What does a minibinder need to sit well on the helical face of a Pedobacter sigma-70 factor?

The chemical problem here is a mixed surface. The target is the RNA polymerase sigma-70 factor from Pedobacter (the chain below may be one domain of it), and the site is built mostly from helices. Greasy aliphatic and aromatic side chains sit right beside arginines, serines and asparagines. A binder has to cover the greasy parts without stranding the charged and polar groups next to them. The starting point is a 64-residue minibinder with two helices joined by a loop.

Target sequence: MIVEHNNDASLLLEMKFGNQQAFETLYNKYKGLLYVHAYRKLKDREQVKDIIHEIFLSLWEKKTTLDIKGELSSYLFKAVRYKIIDTIDRSSTAEQYISHFQSFIENYPSQTDHLVREKILTSIIDKEIANLPTRMREVFELSRKENLTHAEIAERLNISEQSVRSHVKNALRILRVRLSTYLPLLLFLFNK

Starting binder: MILYISIYKYLKKNLKYIAKEIEEVKEKGGDDNSEETLKALYKQYEIVKEQIVVFYKAIEKSLQ

In silico complex, binder last:
């Protein structure tokens, strides 16, 4: 596979100064080559697409500090190899996800006032809690807002402690997947 | 464009997570709220699929 390198350094320099067109040109130049290379090892189209996007996102995020010695093509193929090795799934608890999501939104660089962002985030979380199936909502609110133990909730609602645990688990499961859909919208609204 | 790629990647990861949660509930189902949980998860799965298409098309346009 022969890759032309004649303008990579120029495009990389323009990218370091924030030129998105230069970044897009580099992305288009290498995406197919990297895809073929990664697909031969992973055999999973979606996972390969994710790896390629992650590599280019990292390149853009580190554009001002990254010192690429040698050819950009060598850097990119090496990065693909490391990502392939680094395929271990990472999972986090639903509680860690909600905390991470809230922290991400509150700390995102934005001209929006911090108090306004906090109010919007609280409103979204409260709305999604309110939209939980009725029994799950009741259990979750007692657990979160009143700090009751699972045993105390079980007694108050006349259900087993095991049922309380199941309702909390499934409420967190639902909330995690619902809250994750607000990230793109919030990034659009606050990324001005 | 970089924001669109970041969101696209996030949504793809989220879709895989929802699918994994759906399978886990189906495998270990039998509690009182399994059907309600699956209904909520399937609905969210479809929403995220639609969002992925939107951002994929936005990325394609930015590359033209």
């Amino acid at each position: 596979m022969i890759v032309e390198h004649n303008n990579d350094a120029s495009l990389l320099l323009e990218m370091k100064f924030g030129n998105q067109q230069a970044f897009e040109t580099l992305y288009n130049k290498y995406k197919g080559l990297l895809y073929v290379h990664a697909y031969r090892k992973l055999k999973d189209r979606e996972q390969v697409k994710d790896i390629i996007h992650e590599i280019f996102l990292s390149l853009w995020e580190k554009k001002t500090t990254l010192d690429i010695k040698g050819e950009l093509s060598s850097y990119l193929f090496k990065a693909v190899r490391y990502k392939i090795i680094d395929t271990i799934d990472r999972s986090s608890t639903a509680e860690q996800y909600i905390s991470h999501f809230q922290s991400f939104i509150e700390n995102y660089p934005s001209q929006t006032d911090h108090l306004v962002r906090e109010k919007i985030l609280t409103s979204i979380i409260d709305k999604e809690i309110a939209n939980l199936p009725t029994r799950m909502r009741e259990v979750f609110e007692l657990s979160r807002k009143e700090n009751l133990t699972h045993a105390e909730i079980a007694e108050r609602l006349n259900i087993s402690e095991q049922s309380v645990r199941s309702h909390v688990k499934n409420a967190l499961r639902i909330l995690r997947v619902r809250l994750s859909t607000y990230l793109p919208l919030l990034l659009f609204l606050f990324n001005k | 464009m970089i924001l669109y790629i970041s969101i696209y990647k996030y949504l793809k990861k989220n879709l895989k997570y929802i699918a994994k949660e759906i399978e886990e509930v189906k495998e270990k189902g039998g509690d009182d709220n399994s059907e309600e949980t699956l209904k909520a998860l399937y609905k969210q799965y479809e929403i995220v699929k639609e969002q992925i298409v939107v951002f994929y098309k936005a990325i394609e346009k930015s590359l033209q």

In the starting model, the binder's first helix runs along the target from F188 and N191 (touched by L3), past P184 (I7) and S180 (Y10), to V177 (Y17 and I18) and R173 (E21, E24 and V25). The loop and second helix cover S166, H167, N170, I174 and T181. All the structures and outcomes below are computed predictions, and no experiment has checked any of them. Each candidate is compared with the best design so far.

The first candidate carries one mutation, S to V at position 6. S6 is on the first helix and only brushes the target's L57. In silico the change is neutral, so the start remains the best design so far. V6 makes no steady contact with the target, and L3 loses its contact with N191. The likely reason for the flat result is that position 6 sits at the edge of the interface, where a small greasy side chain finds little to cover.

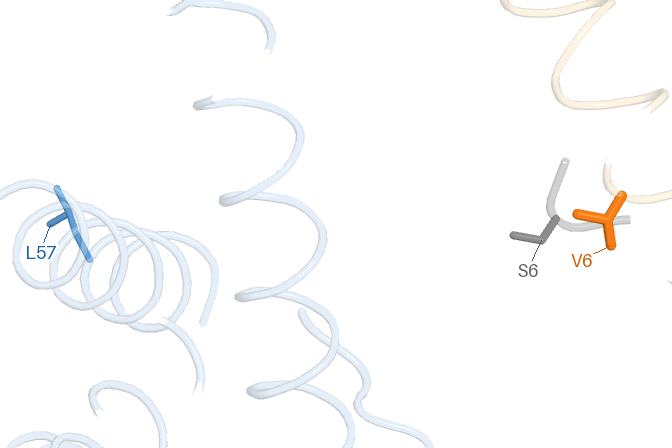
Close-up of S6V, with the old side chain in gray, the new one in orange and the target's L57 in blue. The close-ups each come from a single predicted structure, whose polar contacts are dashed; the description keeps to bonds found in a majority of the models.

The next candidate changes the same serine, this time S to Q at position 6, swapping a short polar side chain for a longer one. Predicted affinity is essentially unchanged, and the start is kept. Q6 does reach the target, packing against Y82, but L3 again loses N191. One gain and one loss may roughly cancel.

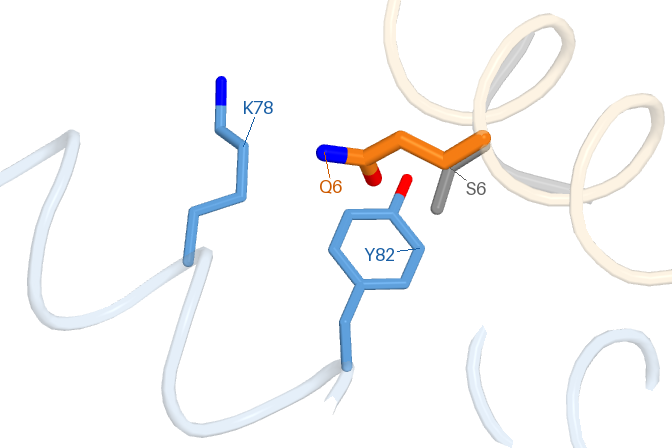
Close-up of S6Q with the old binder laid onto the new pose, showing target residues K78 and Y82.

Now four mutations together: S to F at position 6, K to L at 12, E to F at 21 and D to E at 31. K12 forms a salt bridge with the target's E46, E21 packs on R173 and pairs with its charge, and D31 hydrogen-bonds to S166. This candidate scores far below the start, which stays in place. The model no longer settles on a trustworthy placement, so there are no new contacts to read. Two mutations replace charged groups that had opposite charges facing them, which may contribute, but the four can't be separated here.

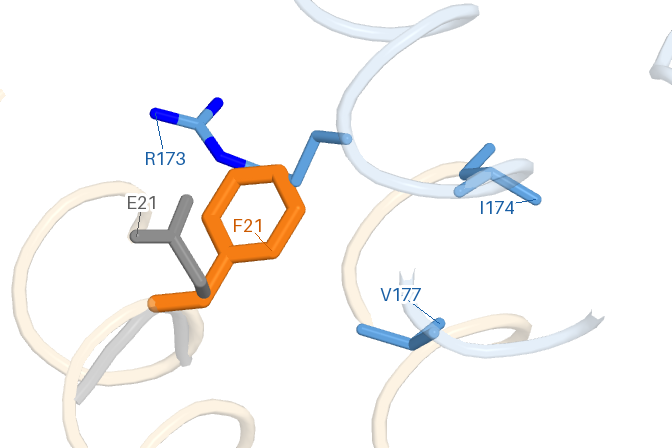
Close-up of E21F with the variant laid onto the earlier design's pose, showing target residues R173, I174 and V177.

The next candidate also has four mutations, all on the second helix: N to D at position 33, T to V at 37, E to R at 46 and Q to L at 51. N33 packs on M136 and H167 and hydrogen-bonds to S166, H167 and N170. T37 packs on N170 and hydrogen-bonds to it, E46 has no steady contact, and Q51 just grazes T181. The modelled interaction gets stronger, and this becomes the best design so far. The binder shifts on the target. D33 keeps its hydrogen bonds to H167 and N170, V37 packs on M136, N170 and I174, R46 hydrogen-bonds to the backbone of D89 and packs on R90, and L51 packs on Y97 and I98. Greasy side chains now meet greasy target residues at 37 and 51, a plausible source of the gain, though the credit can't be divided among the four.

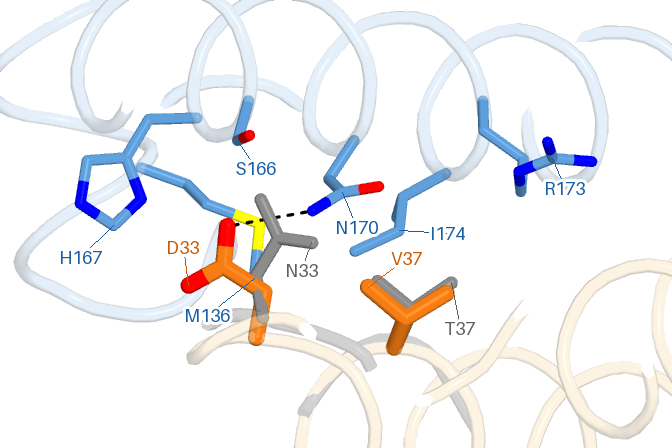
Close-up of N33D and T37V with the old binder laid onto the new pose, showing target residues M136, S166, H167, N170, R173 and I174.

A single mutation follows, E to K at position 60, near the end of the second helix. E60 touches nothing on the target. The candidate outperforms its parent in silico and is carried forward. K60 makes no steady contact either. The one recorded gain is a salt bridge between the binder's K43 and the target's D89, well away from position 60, so the contacts don't really explain why this reversal of charge helps.

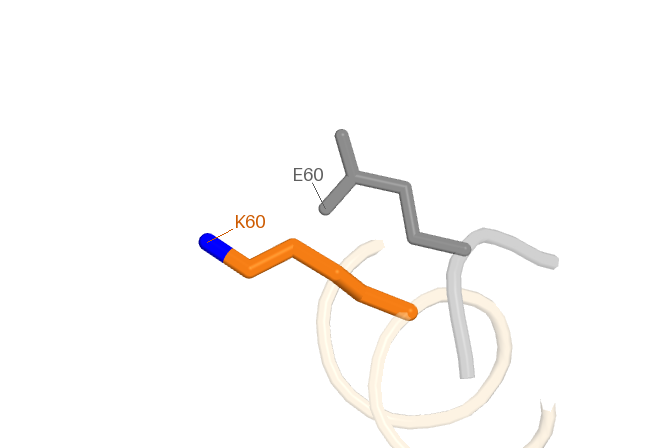
Close-up of E60K, where no target residue is close enough to be drawn.

Next come four conservative-looking mutations: Y to H at position 10, V to I at 37, L to I at 41 and L to V at 51. Y10 hydrogen-bonds to the backbone of S180 and packs on S180, L183 and P184. V37 covers M136, N170 and I174, L41 sits on V177, and L51 packs on A94, Y97 and I98. Together they are expected to reduce affinity, so the parent is retained. H10 still hydrogen-bonds to the target's backbone, at S180 and T181, and I41 keeps V177. But I37 loses M136, V51 loses Y97, and L3 loses F188. Small losses of fit could add up to this result, with no single mutation to blame.

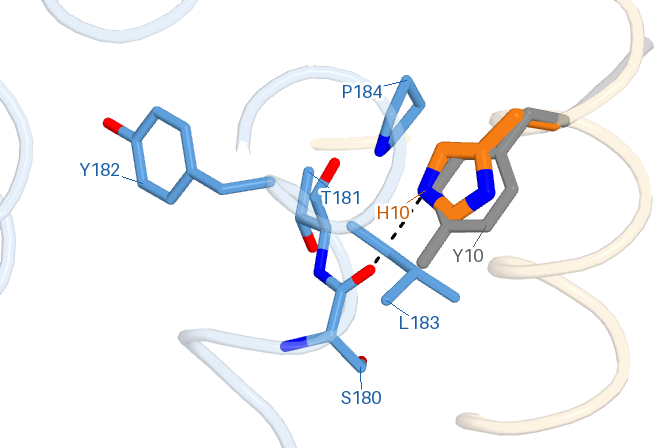
Close-up of Y10H with the old binder laid onto the new pose, showing target residues S180, T181, Y182, L183 and P184.

Then E to T at position 36, at the start of the second helix, where E36 packs on the target's P133. Predicted affinity decreases sharply, and the mutation is dropped. T36 still packs on P133, yet the binder shifts: I7 loses F101, Y17 loses S180 and E21 loses V177, while L3, Y4 and L11 pick up contacts with L187, F188 and P184. The local contact survives, so it can't account for the drop. Losing the negative charge is one possible cause.

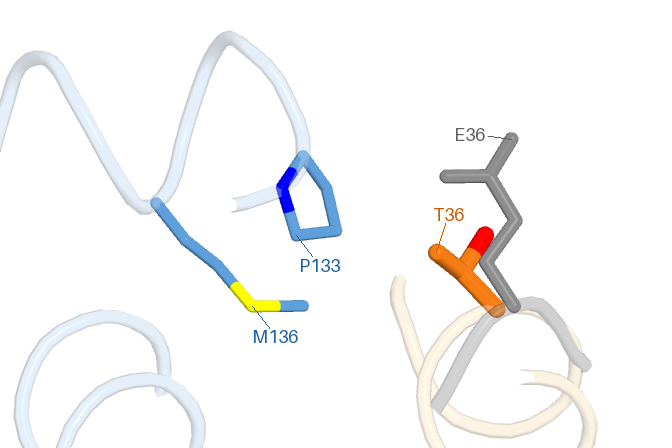
Close-up of E36T with the old binder laid onto the new pose, showing target residues P133 and M136.

The same glutamate is then changed from E to R at position 36, which reverses its charge and lengthens the side chain. This candidate underperforms badly in silico, and E36 stays. The model has no reliable placement to offer, so there are no contacts to compare. T and R have little in common except that both remove the acid, which fits the idea that a negative charge matters here.

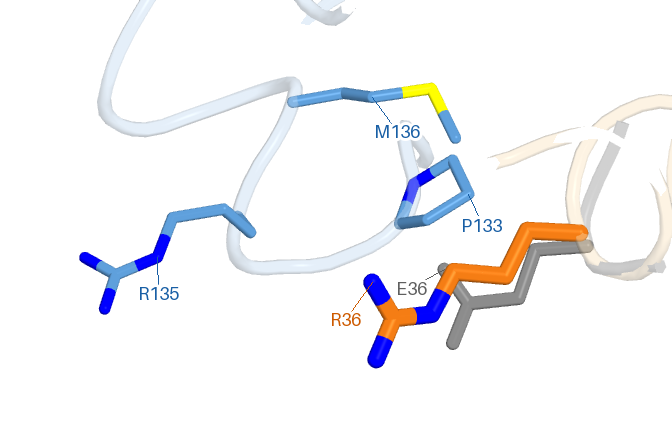
Close-up of E36R with the variant laid onto the earlier design's pose, showing target residues P133, R135 and M136.

Four more mutations arrive together: L to M at position 3, Y to N at 10, I to V at 47 and F to A at 55. L3 packs on I105 and F188, Y10 makes the S180, L183 and P184 contacts described above, I47 packs on T93, and F55 packs on Y97 and F101. The modelled interaction gets weaker, and none of the four is kept. M3 holds both of its contacts and V47 finds A94 and Y97, but N10 keeps only P184 and A55 touches nothing steadily. Trading two aromatic side chains for small ones probably uncovers greasy surface, though the test doesn't separate them.

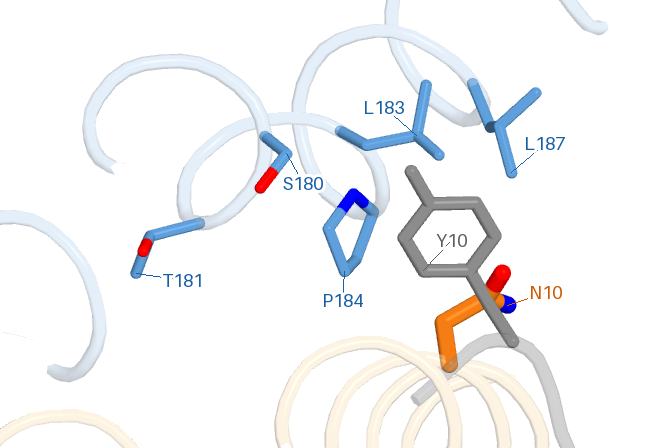
Close-up of Y10N, showing target residues S180, T181, L183, P184 and L187.

The next mutation is subtle, I to L at position 18, where I18 packs on V177. The two side chains have the same atoms, branched differently. The candidate nevertheless scores far below the best design so far, which is unchanged. L18 still packs on V177, but the pose moves, and Y17 loses S180, E21 loses V177 and V37 loses I174. Side-chain shape may matter at this spot, but the contacts alone hardly explain so large a drop.

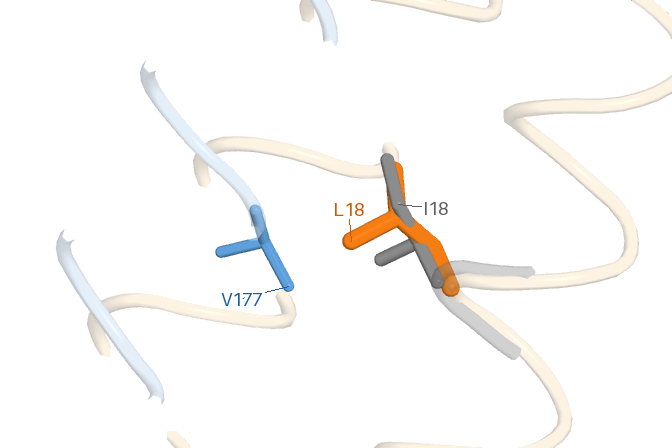
Close-up of I18L with the old binder laid onto the new pose, showing target residue V177.

Next is V to A at position 37, testing the valine that packs on M136, N170 and I174. Predicted affinity falls by a wide margin, so V37 remains. A37 reaches only N170, and the binder shifts, with E21 moving from V177 to R173. The simplest reading is that alanine is too small to cover M136 and I174.

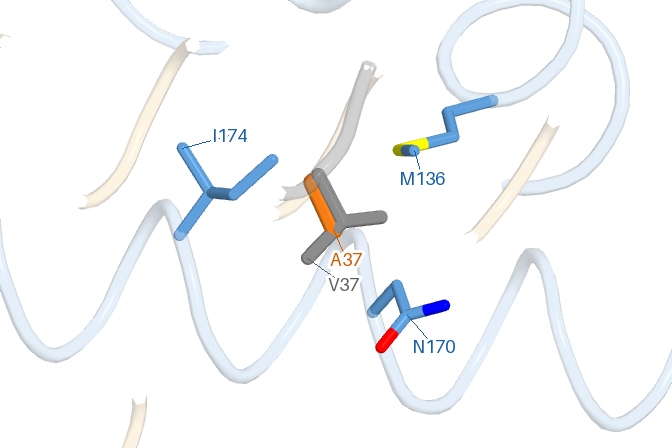
Close-up of V37A with the old binder laid onto the new pose, showing target residues M136, N170 and I174.

Back on the first helix, the next candidate has I to M at position 7, where I7 packs on F101 and P184. This mutation is expected to enhance affinity, and it becomes part of the best design so far. M7 now packs on P184, L185 and F188. The pose adjusts so that L3 regains N191, Y4 packs on F188 and F55 packs on L185, at the cost of Y10's contact with L183 and K43's salt bridge with D89. Methionine's longer, more flexible side chain probably follows this greasy patch better.

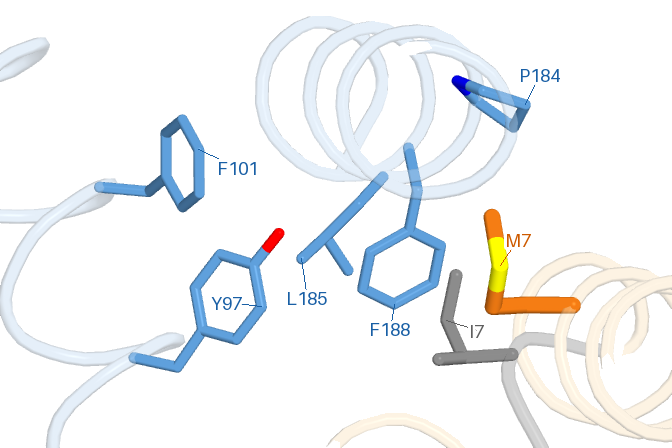
Close-up of I7M, showing target residues Y97, F101, P184, L185 and F188.

The following candidate combines E to D at position 24, D to S at 31, D to Y at 32 and F to M at 55. E24 forms a salt bridge with R173, D31 hydrogen-bonds to N170, D32 only skims S163, and F55 packs on L185 and F188. The result is a large predicted loss, and the parent carries on. D24 and S31 are left with marginal contact, and M55 has none that is steady. Y32 does pack on S166, and its backbone hydrogen-bonds to N170. The shorter acid at 24 may not reach the arginine well, but the four effects are tangled together.

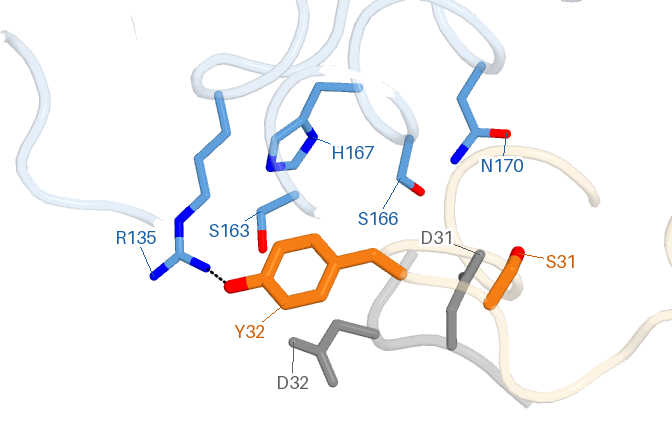
Close-up of D32Y and D31S with the old binder laid onto the new pose, showing target residues R135, S163, S166, H167 and N170.

Position 51 is then tested alone, L to S, where L51 packs on A94 and I98. The candidate scores below its parent, and L51 is retained. S51 makes only passing contact with A94 and Y97, and M7 trades F188 for Y97 and F101. A small polar side chain is likely a poor match for a greasy pocket.

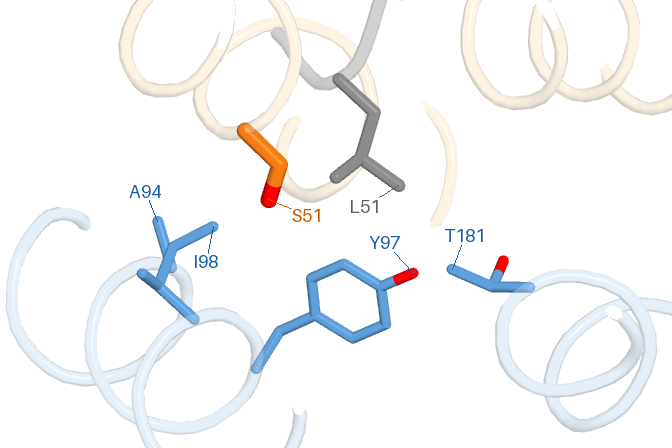
Close-up of L51S, showing target residues A94, Y97, I98 and T181.

In the loop, D to E at position 31 is now tried by itself, where D31 hydrogen-bonds to N170. Predicted affinity holds level, and D31 stays. E31 gives up N170 for a salt bridge with K169, while the binder's own K28 comes close to that same lysine and D33 loses its packing on N170. The new attraction is probably offset by these costs.

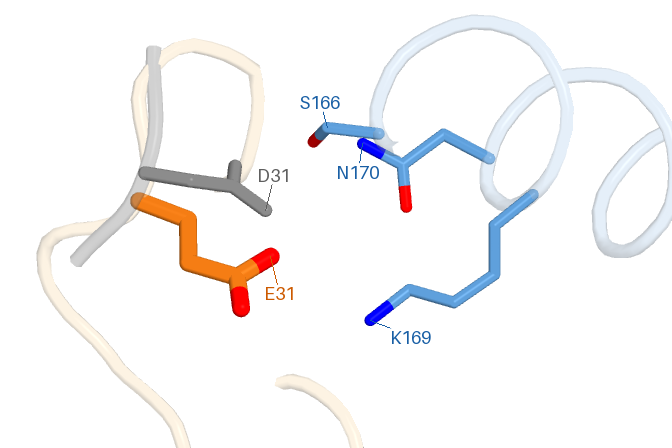
Close-up of D31E with the old binder laid onto the new pose, showing target residues S166, K169 and N170.

The next mutation is V to L at position 54, where V54 just skims I98. It makes no real difference in silico, and V54 is kept. L54 skims I98 in the same way, so the extra bulk seems to gain no useful surface.

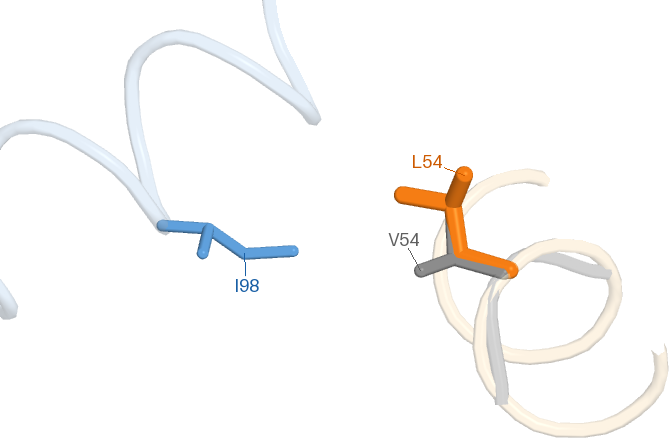
Close-up of V54L with the old binder laid onto the new pose, showing target residue I98.

The last candidate has Y to W at position 17, I to S at 18, E to G at 24 and L to M at 41. Y17 packs on V177 and S180, I18 and L41 both pack on V177, and E24 pairs with R173. The modelled interaction becomes far weaker, and the parent stands. No dependable pose emerges, so new contacts can't be described. The set removes a greasy side chain at 18 and a charge at 24, either of which could hurt, but the blame stays shared.

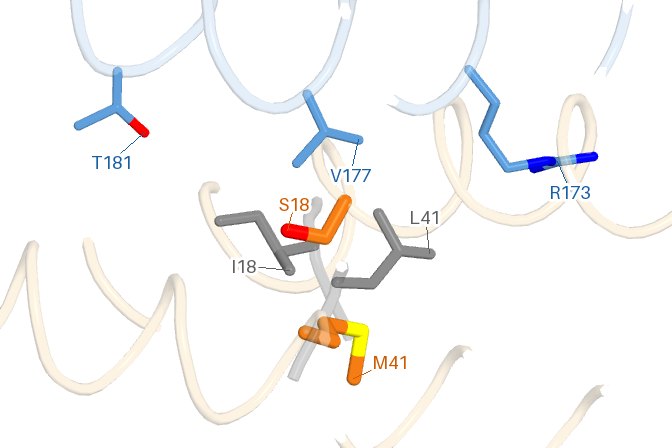
Close-up of L41M and I18S with the variant laid onto the earlier design's pose, showing target residues R173, V177 and T181.

The overall best is therefore the design carrying I7M, N33D, T37V, E46R, Q51L and E60K, and it scores far above the start in silico.

Final binder: MILYISMYKYLKKNLKYIAKEIEEVKEKGGDDDSEEVLKALYKQYRIVKELIVVFYKAIKKSLQ

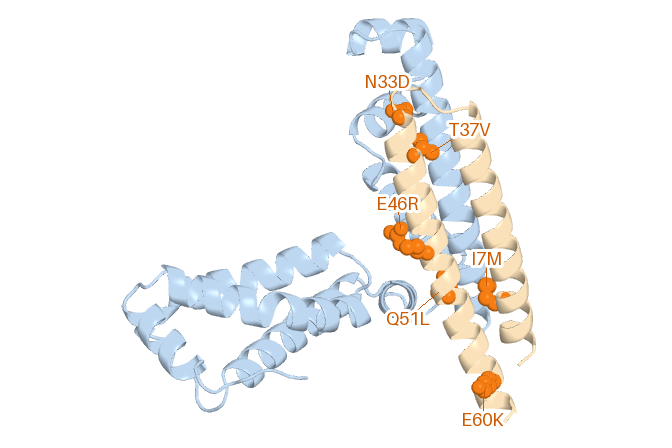
The whole final complex, with the target in pale blue, the binder in pale orange and the side chains that differ from the start as orange spheres.

So what does this target want from a binder? Along the greasy stretch formed by P184, L185 and F188, the predictions favor methionine over isoleucine at position 7. They also favor leucine at 51, against A94 and I98, over serine. At 37, valine suits M136 and I174 while alanine is too small, and isoleucine has been tried only within a losing group. At 18, isoleucine is clearly preferred to leucine against V177.

Aromatics at 10 and 55 look worth keeping, since every replacement tried sits in a losing set, but none has been tested alone. The same caution applies to the acids at 21 and 24, which face R173. Glutamate at 36 has firmer support, because both replacements cost a lot, even though its contact with P133 doesn't say why. Aspartate at 33, hydrogen-bonded to H167 and N170, and arginine at 46 came in with a winning group, so their own shares are unknown. Lysine at 60 helps for reasons the contacts don't show.

Positions 6 and 54 tolerate the changes tried, and 31 accepts either acid. What the predictions advise against is shrinking the greasy contacts at 37 and 51, removing the acid at 36, and assuming that a similar-looking side chain, as at 18, is a safe swap.